The target was a DUF448 domain-containing protein from Brevibacterium paucivorans, possibly a single domain of it: MCVGCRKVEPTSKLSRFVSVQGSLTADTQRTLPGRGMWIHPTQACWKTARKKNAFARALRVRNLEVPDLPITESS

The starting binder was a nanobody: QVQLVESGGGLVQPGGRLRLSCAASGFTLSNAYVQWYRQSPGTERELVAAIWVAIGLADYGDSVKGRFTISRDNAKTTVYLEMNSLKPEDTATYYCSARDRGRHYWGRGTQVTVSS

Structure prediction before any mutation:
């Protein structure tokens, strides 16, 4: 399930991300251990997930370094 | 040894274009989140553009949206910033950074000057 739009998709349509050393990390080879999250590689799903703080919640981590957001989203 | 190296800066006239490069040496950017920042003397650092290299997902600051494009090469060792319709207010030192698996890398910066 995409953590942005919450649609159930084959994993072939989604990108896997994990937490490494408290940092959001792309896992395109699907080799990194631990809990993963899956998301569409689209602006819409990423903006929604950032707004909802879905990354840290999906990975079940208390603190997660997610890329800086000074680039503002239109509401 | 691992480093990021910016290049492509220079002096250009208003309305001109430049292409900056941010090259990774000793590693790839395949899993990285890469950002371009800029800073002029006496100002705060401004995030200009960013890209998740693995998936090609990019975002831009409002001041450059529509004029700048961030991209990467097929080998995912270099990230580019194509700057079009340059204005004097784009004059700054441009830095790239990469976040990769909890590691944070910075380049030393490249100067862009837009002046007649």

The site included target strand residues F17, V20, L24, T25 and A26, a loop and helix bearing P41, T42, Q43 and W46, and a loop running from E65 to I71. Both chains are numbered sequentially, with no antibody scheme. Every structure and every effect on binding described here was predicted by computation, and none was measured. All substitutions were in the binder, and each mutant was built on and compared with the reference, meaning the best design so far.

The first mutant was A54L/R101T. In CDR2, A54 only grazed target A26 and T28, while R101 in CDR3 lay against target V20 and T25. The mutant ranked far lower and had no reliable pose. Threonine lacks the long stem that lets arginine rest across a strand, which may have mattered, although the leucine could have contributed.

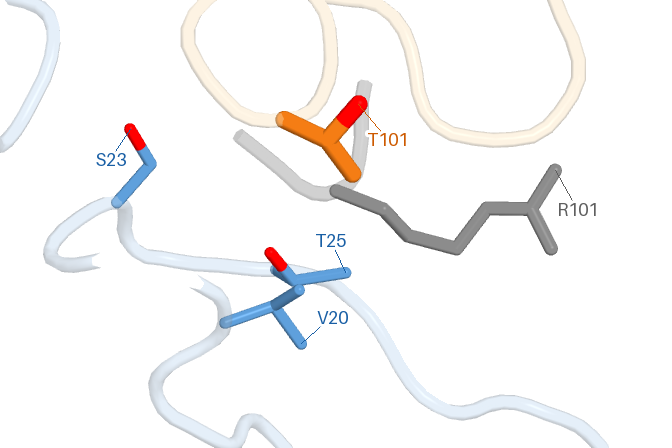
R101T near target V20, S23 and T25, with the old side chain gray, the new one orange and target residues blue. Only one of the repeated predictions is pictured each time, with dashes for its possible hydrogen bonds; a bond that most other predictions lack is treated as absent in the text.

Y33W/L57P altered a CDR1 tyrosine that packed against target P67 and a CDR2 leucine that met target T42, Q43 and W46. It came out behind in the prediction. With no dependable model of the complex, one can only suggest that proline distorted CDR2 or that tryptophan was too bulky beside P67.

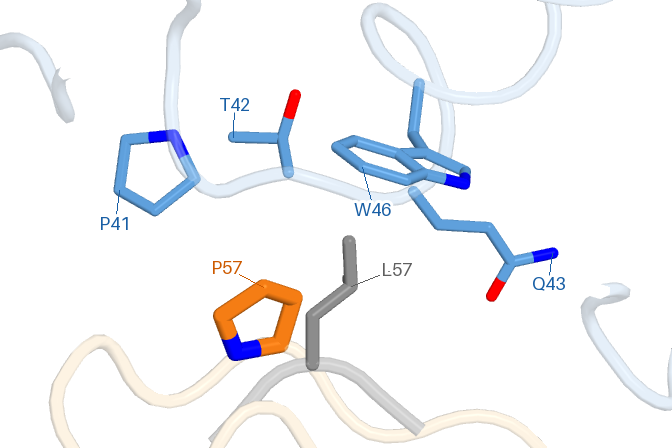
L57P with target P41, T42, Q43 and W46.

In A54N/R99K/G102P, the only substantial contact at stake was the salt bridge from R99 to target E65. A54 was marginal, and G102 just brushed target V20, Q21 and S23. This mutant ranked worse, and its placement was uncertain. Lysine kept the charge, but proline may have denied CDR3 a backbone shape open to glycine.

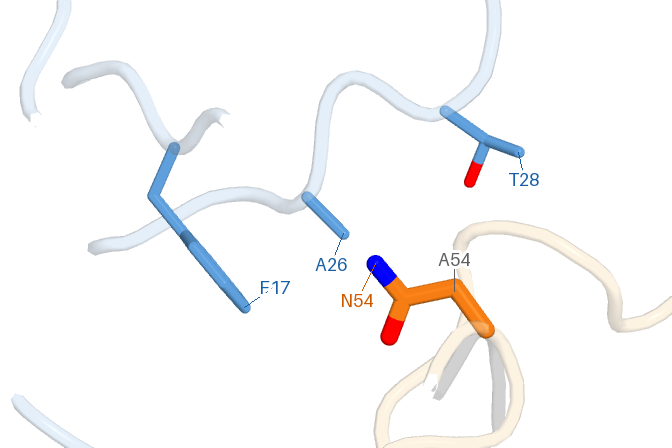
A54N beside target F17, A26 and T28.

N31F/I55Y put aromatic rings in place of CDR1 N31, which touched target A26, and CDR2 I55, which packed against target F17 and P41. The ranking hardly moved, and the reference stayed. F31 reached target T25 and L32, while Y55 met S15, F17, A26 and T28 and hydrogen-bonded to the R16 backbone. Binder L47 and D59 both lost target I71, however, so gains and losses may have cancelled.

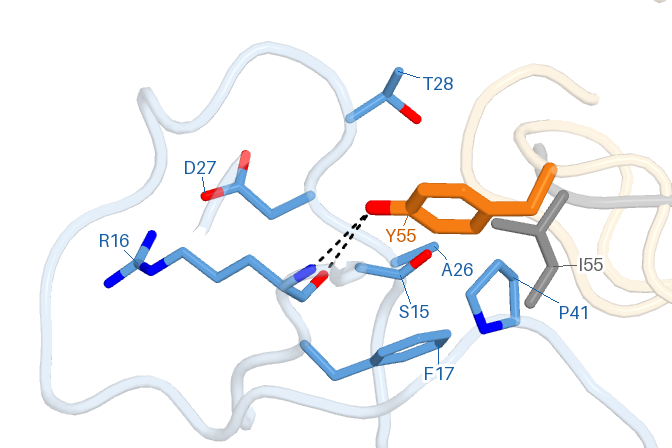
I55Y among target S15, R16, F17, A26, T28 and P41.

Y33L/W52M removed two aromatic side chains: Y33, on target P67, and W52 of CDR2, which spanned target F17, L24, A26, W46 and P67. It was inferior by the score and yielded no trustworthy pose. Leucine and methionine are hydrophobic too, but probably could not replace the broad, flat surfaces of the rings.

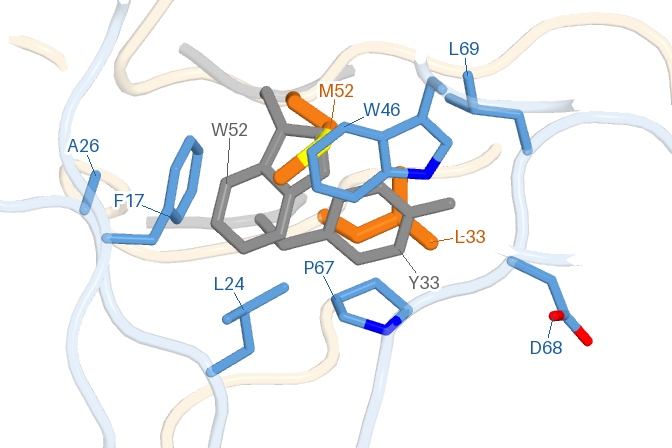
W52M and Y33L facing target F17, L24, A26, W46 and P67 to L69.

L57R/G102H changed the leucine on target T42, Q43 and W46 and the glycine at the edge of the target strand. It fell far behind in the prediction, with no convincing placement. A charge against W46 may have been costly, and there may have been little room for a side chain at 102.

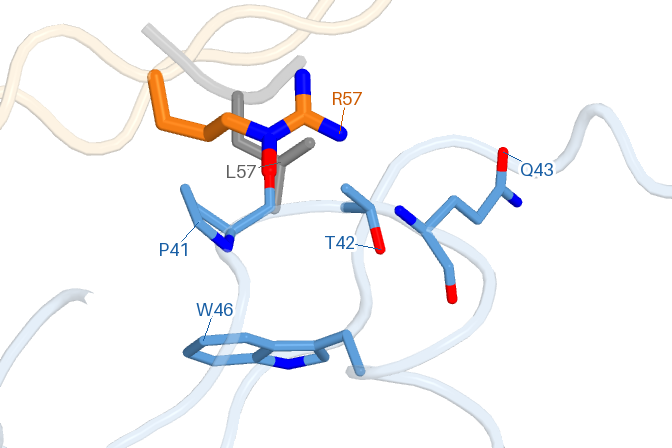
L57R next to target P41, T42, Q43 and W46.

I55W/L57N/R99Y replaced the residues on target F17 and P41, on the helix around W46, and opposite E65, respectively. It ranked lower and could not be positioned with confidence. Asparagine would offer W46 less nonpolar surface, and tyrosine cannot form a salt bridge, but the three effects could not be separated.

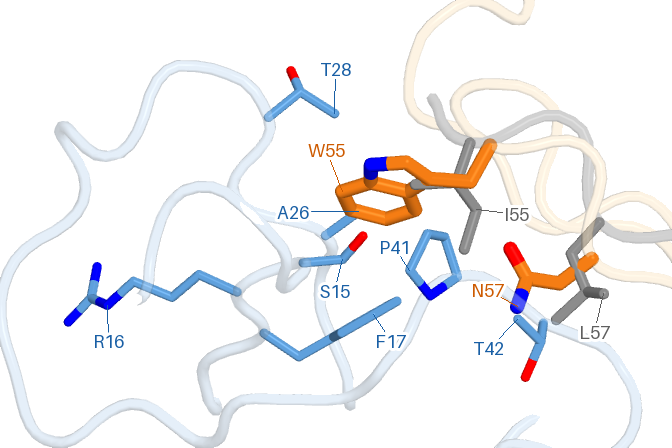
I55W and L57N with target S15, R16, F17, P41 and T42.

W52Y/G102Y placed tyrosines at the tryptophan on the F17 and W46 patch and at the glycine that skimmed target S23. The mutant was greatly inferior by the score, and again the pose was unreliable. A smaller, more polar ring at 52 may have covered the patch poorly, or the new ring at 102 may have crowded the strand.

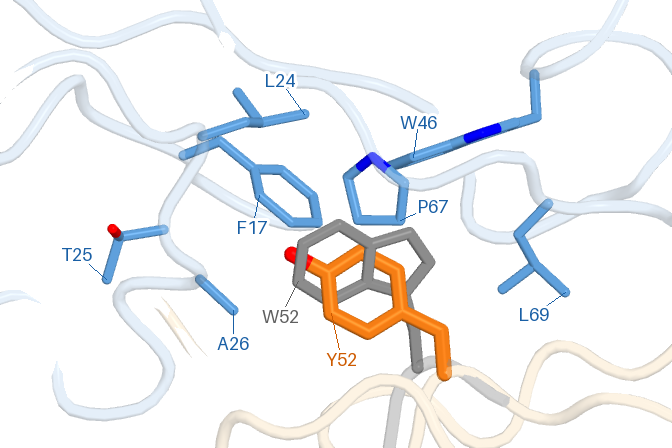
W52Y against target F17, L24, A26, W46 and P67.

N31L/A54I added hydrophobic bulk where N31 touched target A26 and A54 grazed A26 and T28. It came out about level and was not kept. I54 packed against target T28, but L31 made only glancing contact, which looked like an even trade. Position 54 could evidently hold a larger residue, casting more suspicion on R101T in the first mutant.

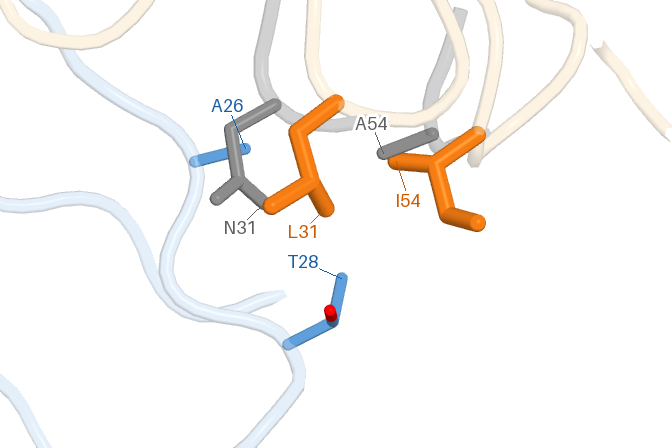
N31L and A54I beside target A26 and T28.

R99L/H104R changed two CDR3 residues: R99, paired with target E65, and H104, which had no consistent contact. This mutant ranked higher and became the reference. R104 took over the salt bridge, L99 packed against E65, and binder N31 now hydrogen-bonded to the target A26 backbone. Moving the charge probably preserved the ion pair while freeing position 99 for nonpolar packing, though neither substitution was tested alone.

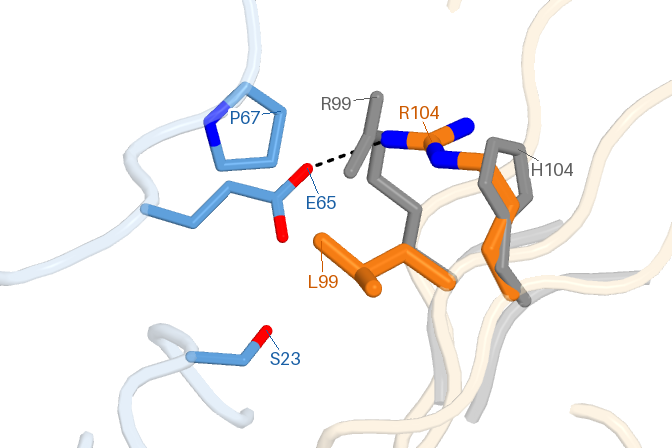
R99L and H104R with target S23, E65 and P67.

Next came N31F/Y33H. Besides the N31 bond to target A26, it affected Y33, which in this reference packed against target P67 and L69 and hydrogen-bonded to the D68 backbone. The pair came out ahead in the prediction and was carried forward. F31 packed against target T25 and L32 and bonded to A26 through its backbone, while H33 kept only P67. Binder L47 shifted from target I71 to D68 and P70, and G102 gained a backbone hydrogen bond to S23. The added packing may have outweighed the smaller ring at 33, but N31F had been part of a neutral mutant earlier, so credit was uncertain.

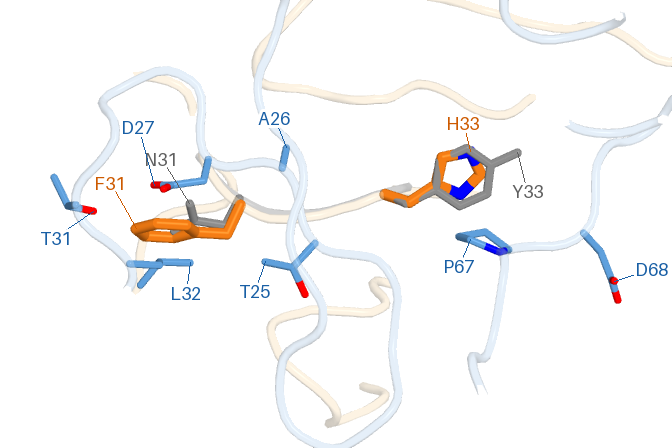
N31F and Y33H near target T25, A26, L32, P67 and D68.

S30R/H33Y/D59L changed CDR1 S30, which only brushed target A26, H33 on P67, and CDR2 D59, which lay against target L69 and P70. It was superior by the score and became the reference. R30 had no stable contact, the restored Y33 regained its bond to the D68 backbone, and L59 packed against target Q43 and P70. Framework Y37 and Y60 gained hydrogen bonds to target D68 and Q43, while F31 lost L32 and its bond to A26. Leucine plausibly suited the surface of P70 better than a carboxylate did, though the tyrosine may have shared in the gain.

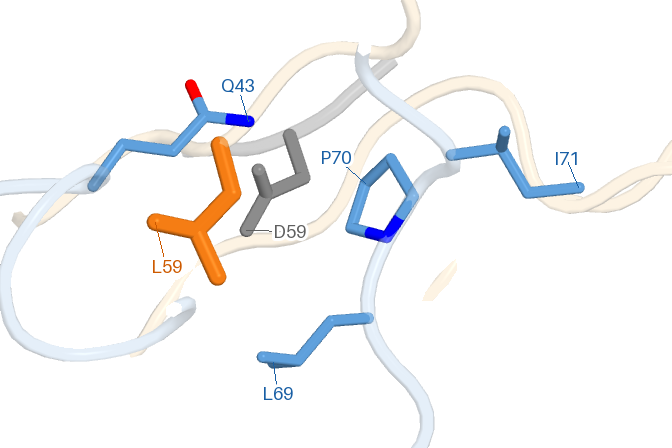
D59L with target Q43, L69, P70 and I71.

F31G/Y33S stripped the rings from F31, on target T25, and Y33, on P67 and D68. It ranked far worse. G31 made a backbone bond to target A26 and S33 still touched P67, but the packing on T25 and the bond from 33 to D68 were gone. Framework Y60 lost its bond to target Q43, and framework D62 lost bonds to the I71 and E73 backbone. The rings may have helped seat the whole binder.

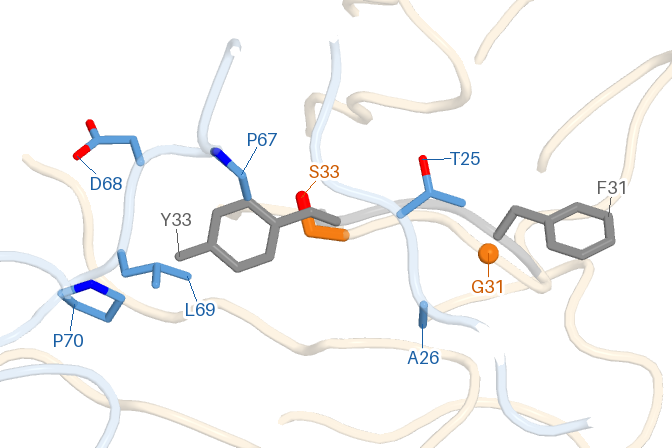
Y33S and F31G opposite target T25, A26, P67 and D68.

In I55A/L99K/R101N, the original residues were I55 on target F17, L99 on S23 and E65, and R101, which lay on V20 and bonded to S23 through the backbone. The prediction put this mutant far behind. K99 formed a salt bridge with E65, but A55 left F17 and N101 had no persistent contact. A new ion pair apparently could not repay the packing lost along the strands.

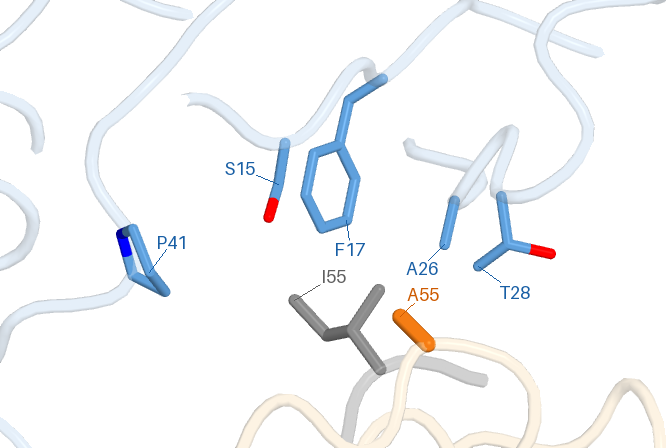
I55A near target S15, F17, A26, T28 and P41.

W52M/D100H/R101L altered W52, on target F17, L24 and W46, along with D100, which grazed S23, and R101 on V20. It ranked much lower. M52 kept F17 and W46 but lost L24, H100 found no lasting partner, and L101 only skimmed the strand. Binder G102 also lost its bond to S23, suggesting that CDR3 had loosened just as coverage of the hydrophobic patch shrank.

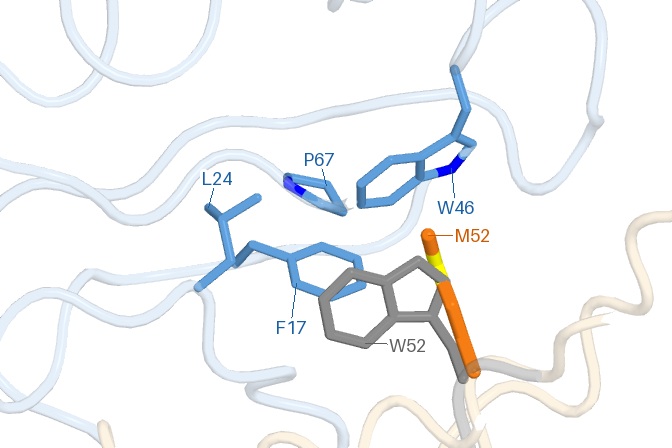
W52M with target F17, L24, W46 and P67.

L99R/R101A returned arginine to the position on target S23 and E65 and shortened the residue on V20. It was inferior by the score, and by a wide margin. R99 paired with E65 and packed against P67, but A101 made only faint contact, and binder F31 left T25. With R104 already present, another cation for E65 probably added little, while alanine gave up V20.

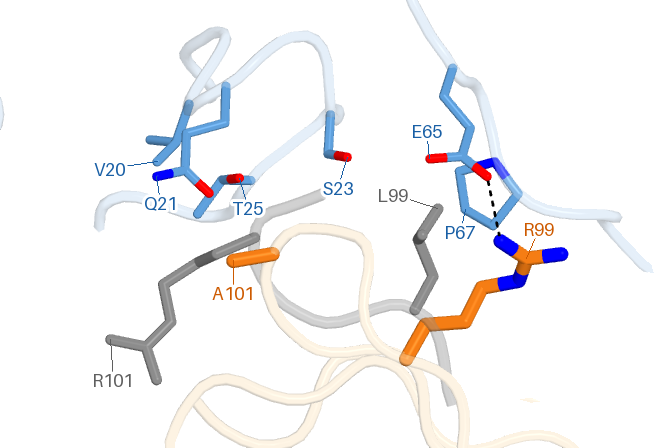
L99R and R101A among target V20, S23, T25, E65 and P67.

L59D/L99R/R101M changed L59, on target Q43 and P70, together with L99 on S23 and E65 and R101 on V20. This mutant came out far behind in the prediction. D59 hydrogen-bonded to the target I71 backbone, R99 engaged S23 and E65, and M101 moved to T25 and L32, while binder F31 lost T25 and Y37 lost its bond to D68. The contacts remained plentiful and did not clearly explain so large a drop, although position 101 had once more left V20.

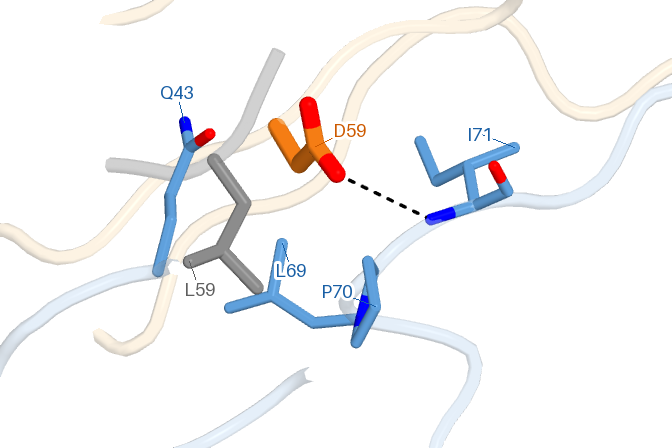
L59D beside target Q43, L69, P70 and I71.

The best design was therefore the one produced by S30R/H33Y/D59L, which differed from the start by S30R/N31F/D59L/R99L/H104R. It ranked far higher than the start, and its interface was predicted with confidence: QVQLVESGGGLVQPGGRLRLSCAASGFTLRFAYVQWYRQSPGTERELVAAIWVAIGLALYGDSVKGRFTISRDNAKTTVYLEMNSLKPEDTATYYCSALDRGRRYWGRGTQVTVSS

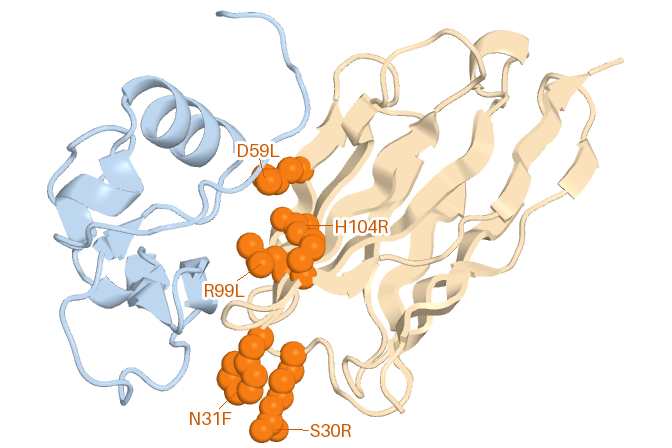
The final complex, with the target pale blue, the binder pale orange and side chains that differ from the start as orange spheres.

The predictions favored a binder that covered the target's hydrophobic patch with CDR2: tryptophan at 52 on F17, L24 and W46, a sizeable hydrophobic residue at 55 on F17, and leucines at 57 and 59 along P41 to W46 and on P70. In CDR1 they favored phenylalanine at 31 on target T25 and a single aromatic ring at 33 on P67, with tyrosine also bonding to D68. Framework Y37, L47, Y60 and D62 supported the contact along the target's D68 to E73 loop and at Q43. In CDR3, the preferred arrangement was leucine at 99 with arginine at 104 for target E65, arginine at 101 on V20, and glycine at 102 beside S23.

Every mutant that replaced W52, L57, R101 or G102 ranked lower, as did those that put a cation back at 99 once R104 was present or cut the side chains at 31, 33 or 55 to very small ones. Because substitutions always came in groups, these are patterns to avoid rather than proven effects of single residues.